The target is a SchA/CurD-like domain-containing protein from Actinomycetota. Its binding site combines aromatic side chains and a proline with a border rich in arginines.

Target sequence: MGEYWAVMWNVRLGTEQAVEELFENYGRPDPVVRGEDGSEQGRLLSTQVFMKDNTVVRVMEFEGDRRAIFGHLQRQPIVRELESKLDDYLETPRDMSTPEGAQKFFRESGMRCLLARGHDE

Starting minibinder, 77 residues in three helices: SAREKLFEKADEEYDKLLALVRKYQIELYFELDYIFDMIDVKIEEATEEELPKVLEQLLAFRKDFLEELDEYIKRKQ

Co-folded model of the target and the binder:
């Protein structure tokens, strides 16, 4: 069982269907990060996206080197395209191109995992 | 060169921040990992013209980080 992290956004009222379609059409990034020797440094295990009214929550499960995983994901065109399209619907604009803008977004929208519990064992 | 000196300064400041995270065993929030990766990439990929702005961004982040760290330390004492 991996480590979990979540973010929450509000989208502009009236854009909910467009946001739903955006995530329905989202492809699959390459989930595996490899080092220079080909060894696996980390992996995105799962992604879930929930929506209620105009509030959207995305949960990610991953294992291994967290910084390497995030860098790997953020460099992929499919991820950049999704984030760029999502920016068009956000009720509160964000600037993810600067450290200050990213920090502000995550402080306002990031969610700690309070409990992760498997029940198969 | 000018680029080399700017790169070395940015890399040094970046490493100092990472050392503080390790020294105080700060539980890294997801956002810190994301931001450190973003800055690392910017330093590695910046052109000579871009590096001064990247360093400026790093130093602004450093200021905010150190203020939060100081508050964190006071609460633990």
């Amino acid at each position: 069982m991996g480590e979990y992290w979540a973010v929450m956004w509000n989208v502009r009222l009236g854009t909910e269907q467009a946001v739903e379609e955006l995530f329905e059409n989202y492809g699959r990034p390459d989930p595996v990060v490899r080092g220079e020797d080909g060894s696996e440094q980390g992996r995105l295990l799962s992604t879930q996206v929930f929506m209620k009214d105009n509030t959207v929550v995305r949960v990610m499960e991953f294992e291994g080197d967290r910084r390497a995983i995030f860098g790997h994901l953020q460099r992929q065109p499919i991820v950049r395209e999704l984030e760029s399209k999502l920016d068009d619907y956000l009720e509160t604009p964000r600037d993810m191109s600067t450290p200050e803008g990213a920090q502000k977004f995550f402080r306002e929208s990031g969610m700690r995992c309070l409990l992760a519990r498997g029940h198969d064992e | 060169s000018a680029r080399e000196k700017l790169f070395e300064k940015a890399d040094e400041e970046y490493d100092k921040l990472l050392a503080l995270v390790r020294k105080y065993q700060i539980e890294l929030y997801f956002e810190l990992d994301y931001i450190f990766d973003m800055i690392d990439v910017k330093i590695e990929e910046a052109t000579e013209e871009e590096l001064p702005k990247v360093l400026e961004q790093l130093l602004a982040f450093r200021k905010d980080f150190l203020e939060e760290l100081d508050e964190y330390i006071k609460r633990k004492q």

At the start, binder helix 2 made most of the contacts, lying across target W5, F70, P99 and F106 and alongside R66 and R67. Each mutant was compared with the parent sequence, meaning the best design up to that point. All structures and outcomes were computed, and none was confirmed by experiment.

## Mutant 1: Y34->S

With Y34->S, the binder's predicted hold on the target loosened greatly. In helix 2, Y34 had nestled against target Q74, M96, A102 and F106, whereas the mutant could not be placed reliably. Serine was probably too small to fill this largely nonpolar hollow.

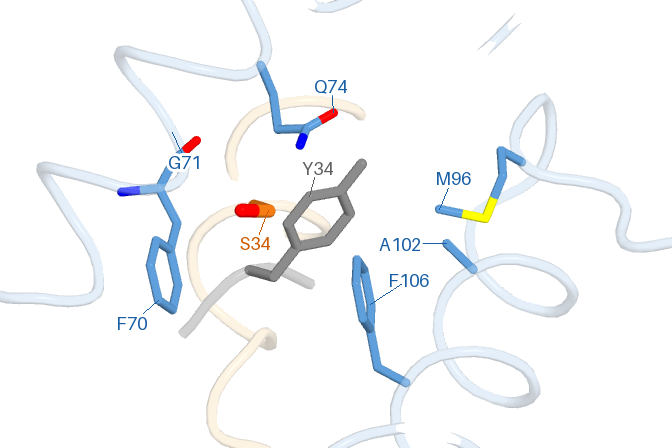
Y34->S, with the old side chain in gray, the new in orange, and target residues including Q74, M96 and F106 in blue. Throughout, dashed lines are the polar contacts of just the one model drawn; the discussion ignores those that don't recur across predictions.

## Mutant 2: F30->E

Modelling F30->E gave severely impaired binding. Early in helix 2, F30 had rested on target W5, M60, F70 and F106. No dependable complex emerged with glutamate, likely because burying a charge among hydrophobic groups is costly.

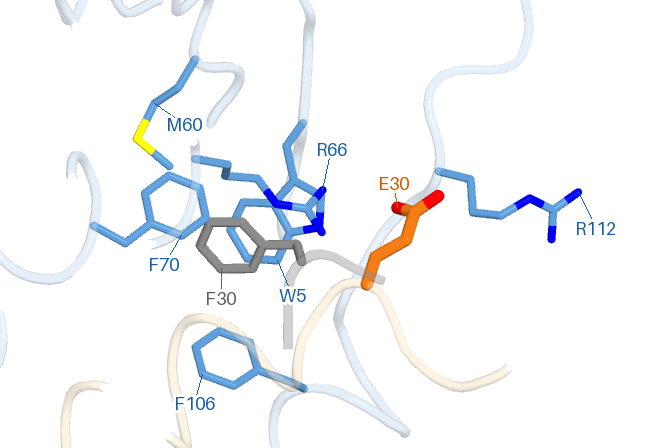
F30->E near target W5, M60, F70 and F106.

## Mutant 3: E68->R

For E68->R, binding was expected to stay about level with the parent sequence. A salt bridge from helix 3 to target R107 gave way to neighbouring positive charges, and binder L28 and D37 lost their links to target R66 and R75. The contacts do not explain why this cost so little.

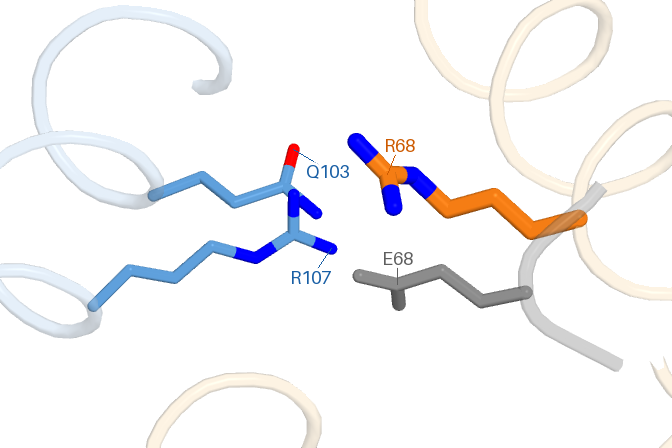
E68->R beside target Q103 and R107.

## Mutant 4: D37->G

D37->G rendered the binder far more potent in predicted binding, and the mutation was carried forward. Midway along helix 2, D37 had leaned on target R67 and paired with R75, while glycine only grazed R67, G71 and Q74. Binder D11 and Y14 now engaged target R67, and binder Y34 gained a backbone hydrogen bond with target Q74.

Removing the side chain may have let the helix settle closer, outweighing losses that included the salt bridge from binder D33 to target R67 and the contact of binder F30 with target F106.

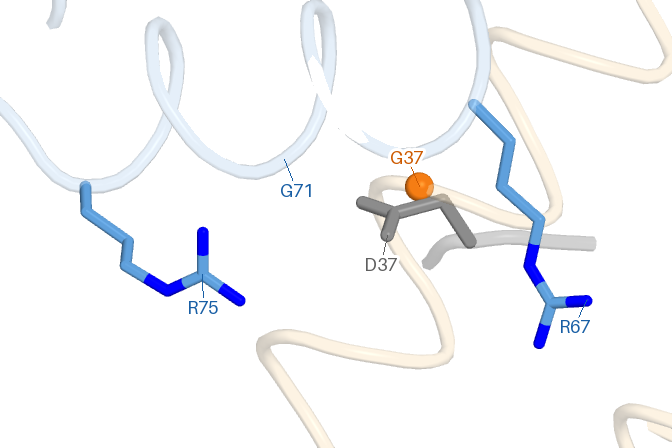
D37->G facing target R67, G71 and R75.

## Mutant 5: F30->I

Computation suggested essentially unchanged binding for F30->I. In the new parent sequence F30 lay against target W5, and isoleucine did likewise. A bulky hydrophobic side chain apparently sufficed without an aromatic ring.

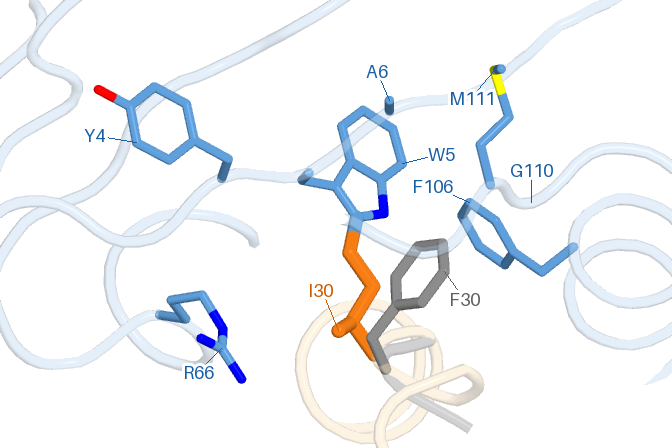
F30->I near target Y4, W5 and F106.

## Mutant 6: D11->T

When D11->T was applied, contact with the target was predicted to weaken. Helix 1 lost its salt bridge to target R67, and nearby binder Y14 left that arginine too. New contacts, including binder D40 with target R75, did not compensate, suggesting that the aspartate helped tether helix 1.

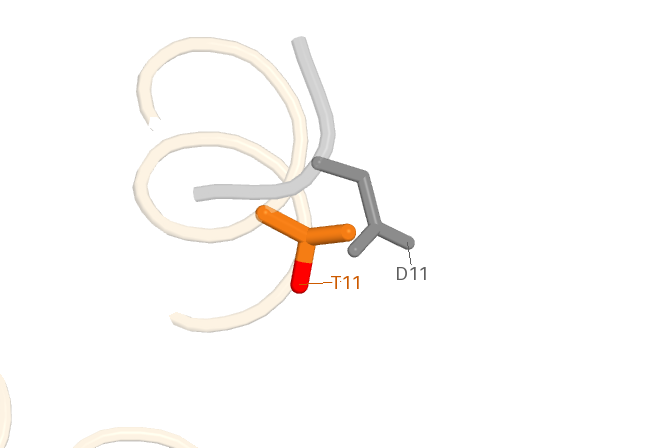
D11->T, with the old binder laid onto the new pose and no target residue near enough to draw.

## Mutant 7: E45->V

With E45->V, the modelled grip on the target slackened sharply. Late in helix 2, E45 had formed a salt bridge with target R80, and the mutant had no trustworthy placement. Valine cannot pair with arginine and is a poor helix former, either of which may have mattered.

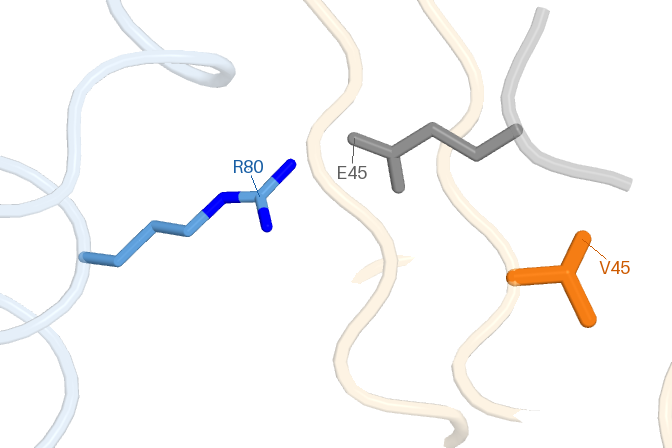
E45->V laid onto the earlier design's pose, beside target R80.

## Mutant 8: E31->N

The prediction for E31->N was practically unaltered binding. This helix 2 position kept its contact with target F106 and added W5, while binder F30 traded target W5 for Q103. The negative charge here seemed dispensable.

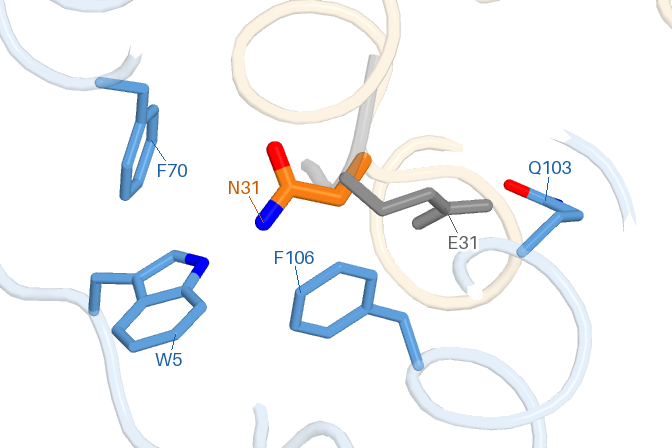
E31->N near target W5, Q103 and F106.

## Mutant 9: E44->N

With E44->N in place, binding was expected to fall below that of the parent sequence. E44 in helix 2 had lain along target R75 in a salt bridge, but asparagine, shorter and neutral, made no lasting contact. Binder D11 and Y14 also released target R67, so the effect may have spread beyond one charge pair.

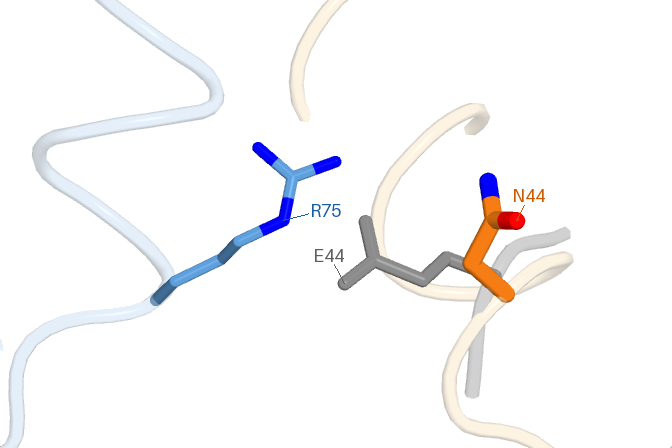
E44->N beside target R75.

## Mutant 10: F30->S

F30->S left the binder much less potent in modelled binding. Serine still touched target W5, but binder D11 and Y14 lost target R67, and binder I35 lost target A102. Given that isoleucine was tolerated and glutamate was not, position 30 appeared to need nonpolar bulk.

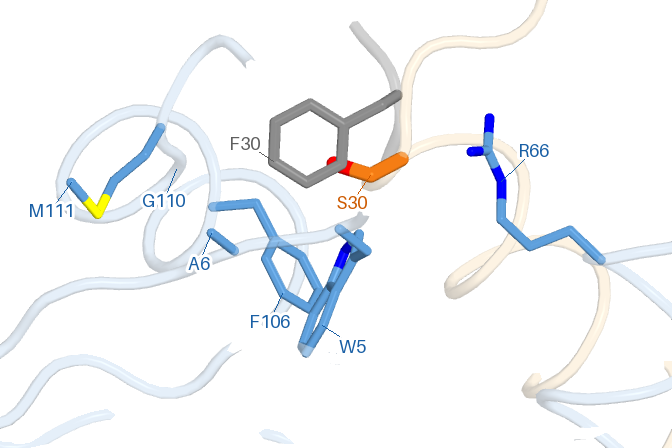
F30->S near target W5, R66 and F106.

## Mutant 11: K9->I

Calculations on K9->I pointed to much the same binding. Neither side chain at this helix 1 position touched the target consistently, which probably explains why so different a residue was tolerated.

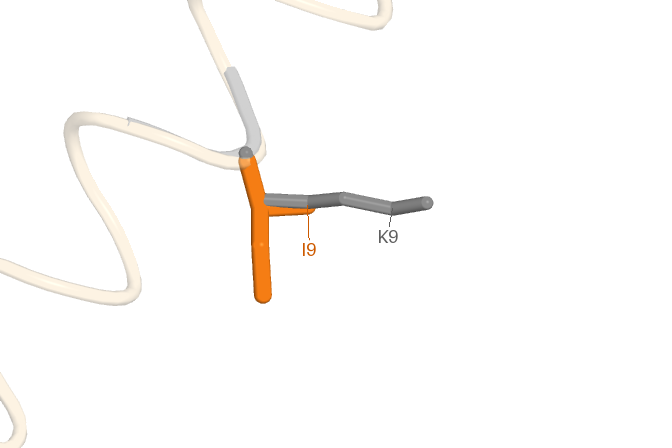
K9->I, with no target residue close enough to be shown.

## Mutant 12: E45->Y

Once E45->Y was made, predicted contact with the target weakened drastically. The salt bridge to target R80 was again removed, and again no reliable complex resulted. The shared outcome of two dissimilar replacements suggested that the missing charge was the cause.

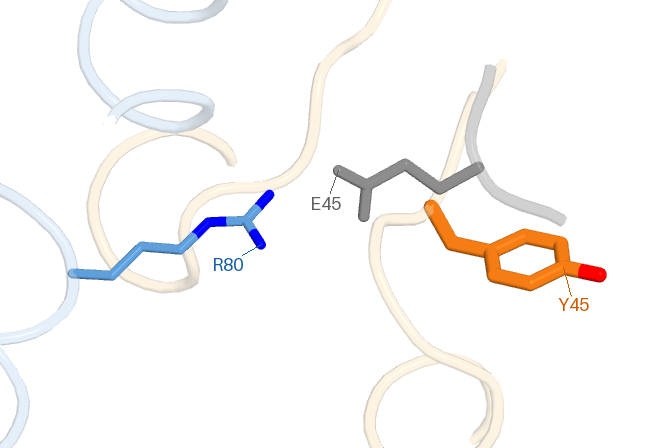
E45->Y laid onto the earlier design's pose, next to target R80.

## Mutant 13: F65->S

With F65->S, the computed hold on the target hardly changed. Both residues at this helix 3 position merely brushed target Q103, so the large ring had apparently added little to the interface.

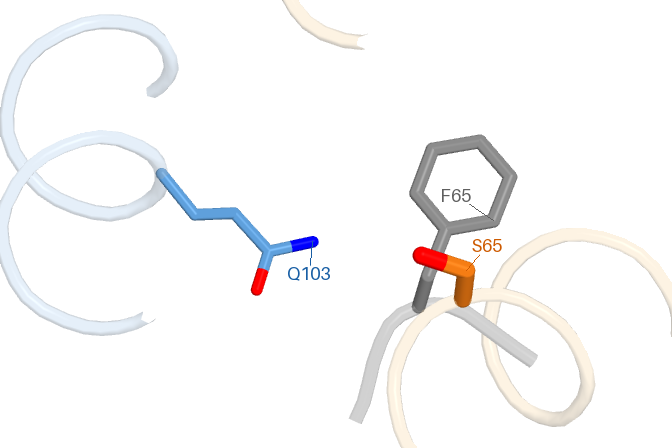
F65->S beside target Q103.

## Mutant 14: K42->D

Modelling K42->D indicated heavily impaired binding. K42 in helix 2 had donated a hydrogen bond to the backbone of target S97, which aspartate, shorter and negatively charged, did not replace. The binder shifted, and its D11 and Y14 left target R67, suggesting that the lysine helped fix its orientation.

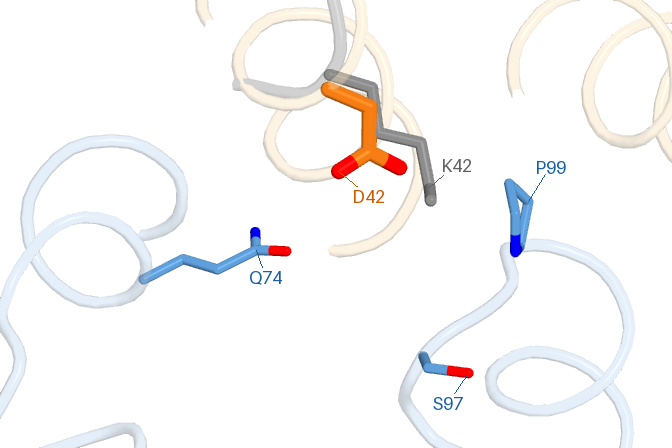
K42->D near target Q74, S97 and P99.

## Mutant 15: E27->D

For E27->D, binding was expected to rise above that of the parent sequence, and the mutation was kept alongside G37. In the loop before helix 2, E27 had only skimmed target R112 and C113, whereas aspartate settled against R112. Binder F30 gained target F62, D64 a backbone hydrogen bond with target Q103, and E71 a salt bridge to target R107, although Y34 lost target A102. With the charge conserved, the shorter side chain may simply have fitted better.

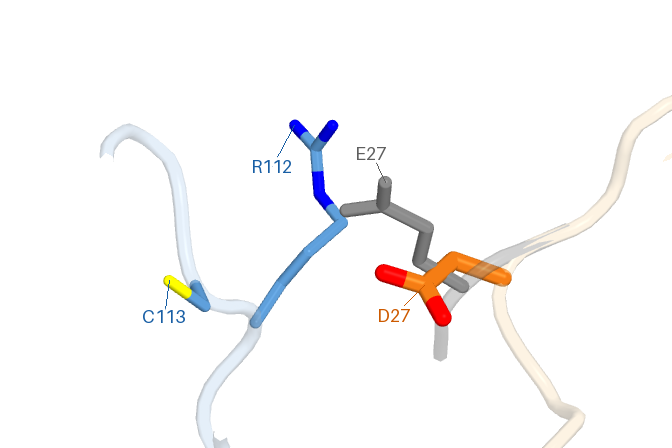
E27->D beside target R112 and C113.

## Mutant 16: K42->N

K42->N made the design a far weaker binder in the prediction. Asparagine scarcely reached target S97, the hydrogen bond vanished, and helix 3 lost contacts with target P99, Q103 and R107. Asparagine can donate hydrogen bonds, so lysine's length, and perhaps its charge, seemed to be what both replacements lacked.

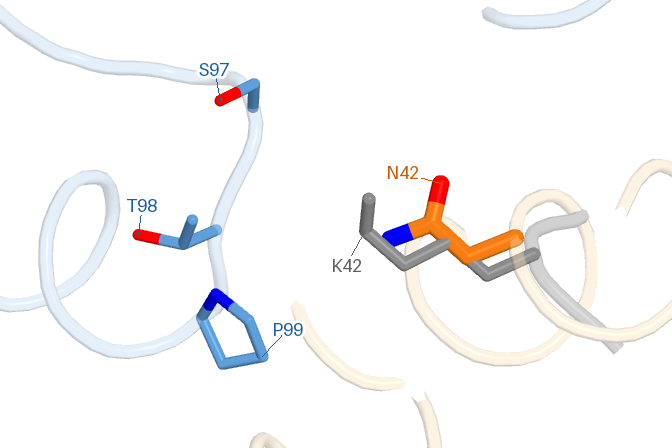
K42->N near target S97, T98 and P99.

## Mutant 17: E71->W

Computation suggested poorer binding for E71->W. The salt bridge from this helix 3 position to target R107 disappeared, and tryptophan found no stable partner. Binder D64 also lost its bond to target Q103, though binder E31 gained one. Charge probably served better here than bulk.

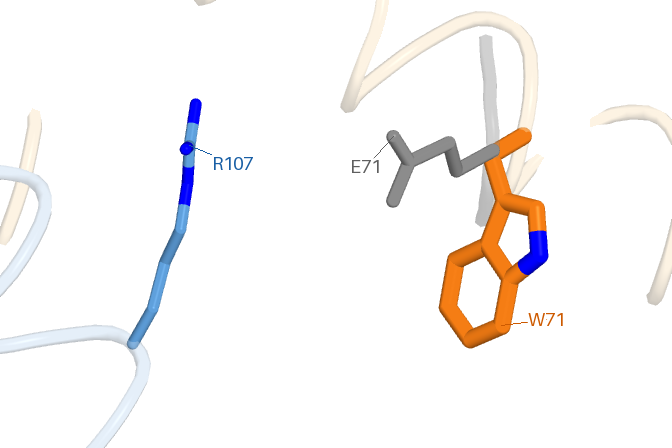
E71->W beside target R107.

## Mutant 18: Y29->E

When Y29->E was applied, predicted binding persisted about unchanged, and the mutation was not kept. At the start of helix 2, a glancing contact with target R66 became a salt bridge, and binder Y34 gained target W5. The new charge pair may only have repaid the cost of displacing water.

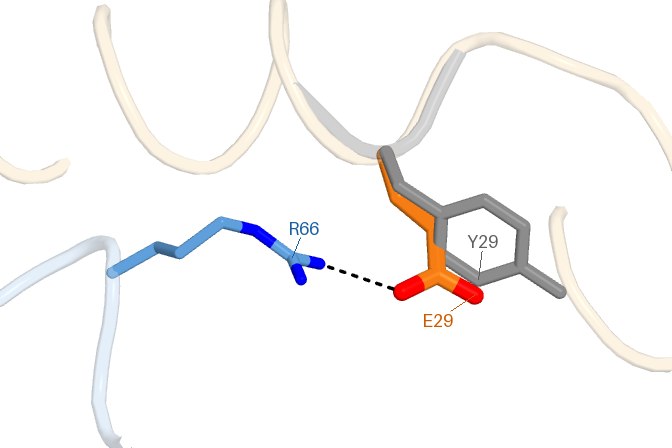
Y29->E beside target R66.

## The best design and what the target favors

The best design carried D37->G and E27->D, and was predicted to bind far better than the start, with a confidently modelled interface.

Final sequence: SAREKLFEKADEEYDKLLALVRKYQIDLYFELDYIFGMIDVKIEEATEEELPKVLEQLLAFRKDFLEELDEYIKRKQ

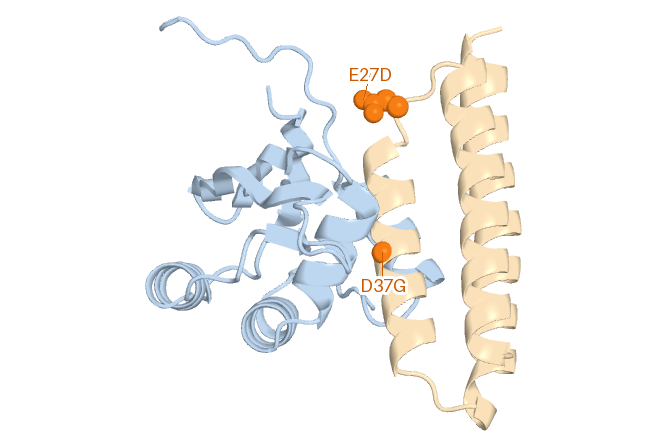
The final complex, with the target in pale blue, the binder in pale orange and side chains that differ from the start as orange spheres.

The predictions favored a binder whose helix 2 supplies a hydrophobic centre: phenylalanine or isoleucine at 30 against target W5, and tyrosine at 34 among target F70, M96 and F106. Binder I35, M38 and I39 covered target P99, although they were never varied. Glycine was preferred to aspartate at 37, opposite target G71, and aspartate to glutamate at 27, beside target R112.

Around that centre, the predictions favored a long lysine at 42 to reach the backbone of target S97, and acidic residues at 11, 44, 45 and 71 to meet target R67, R75, R80 and R107, respectively. Not every salt bridge counted, since losing one at 68 or adding one at 29 made little difference. The changes to avoid most, as modelled, were small or charged residues at 30, loss of the ring at 34, shorter replacements for K42 and removal of the charge at 45.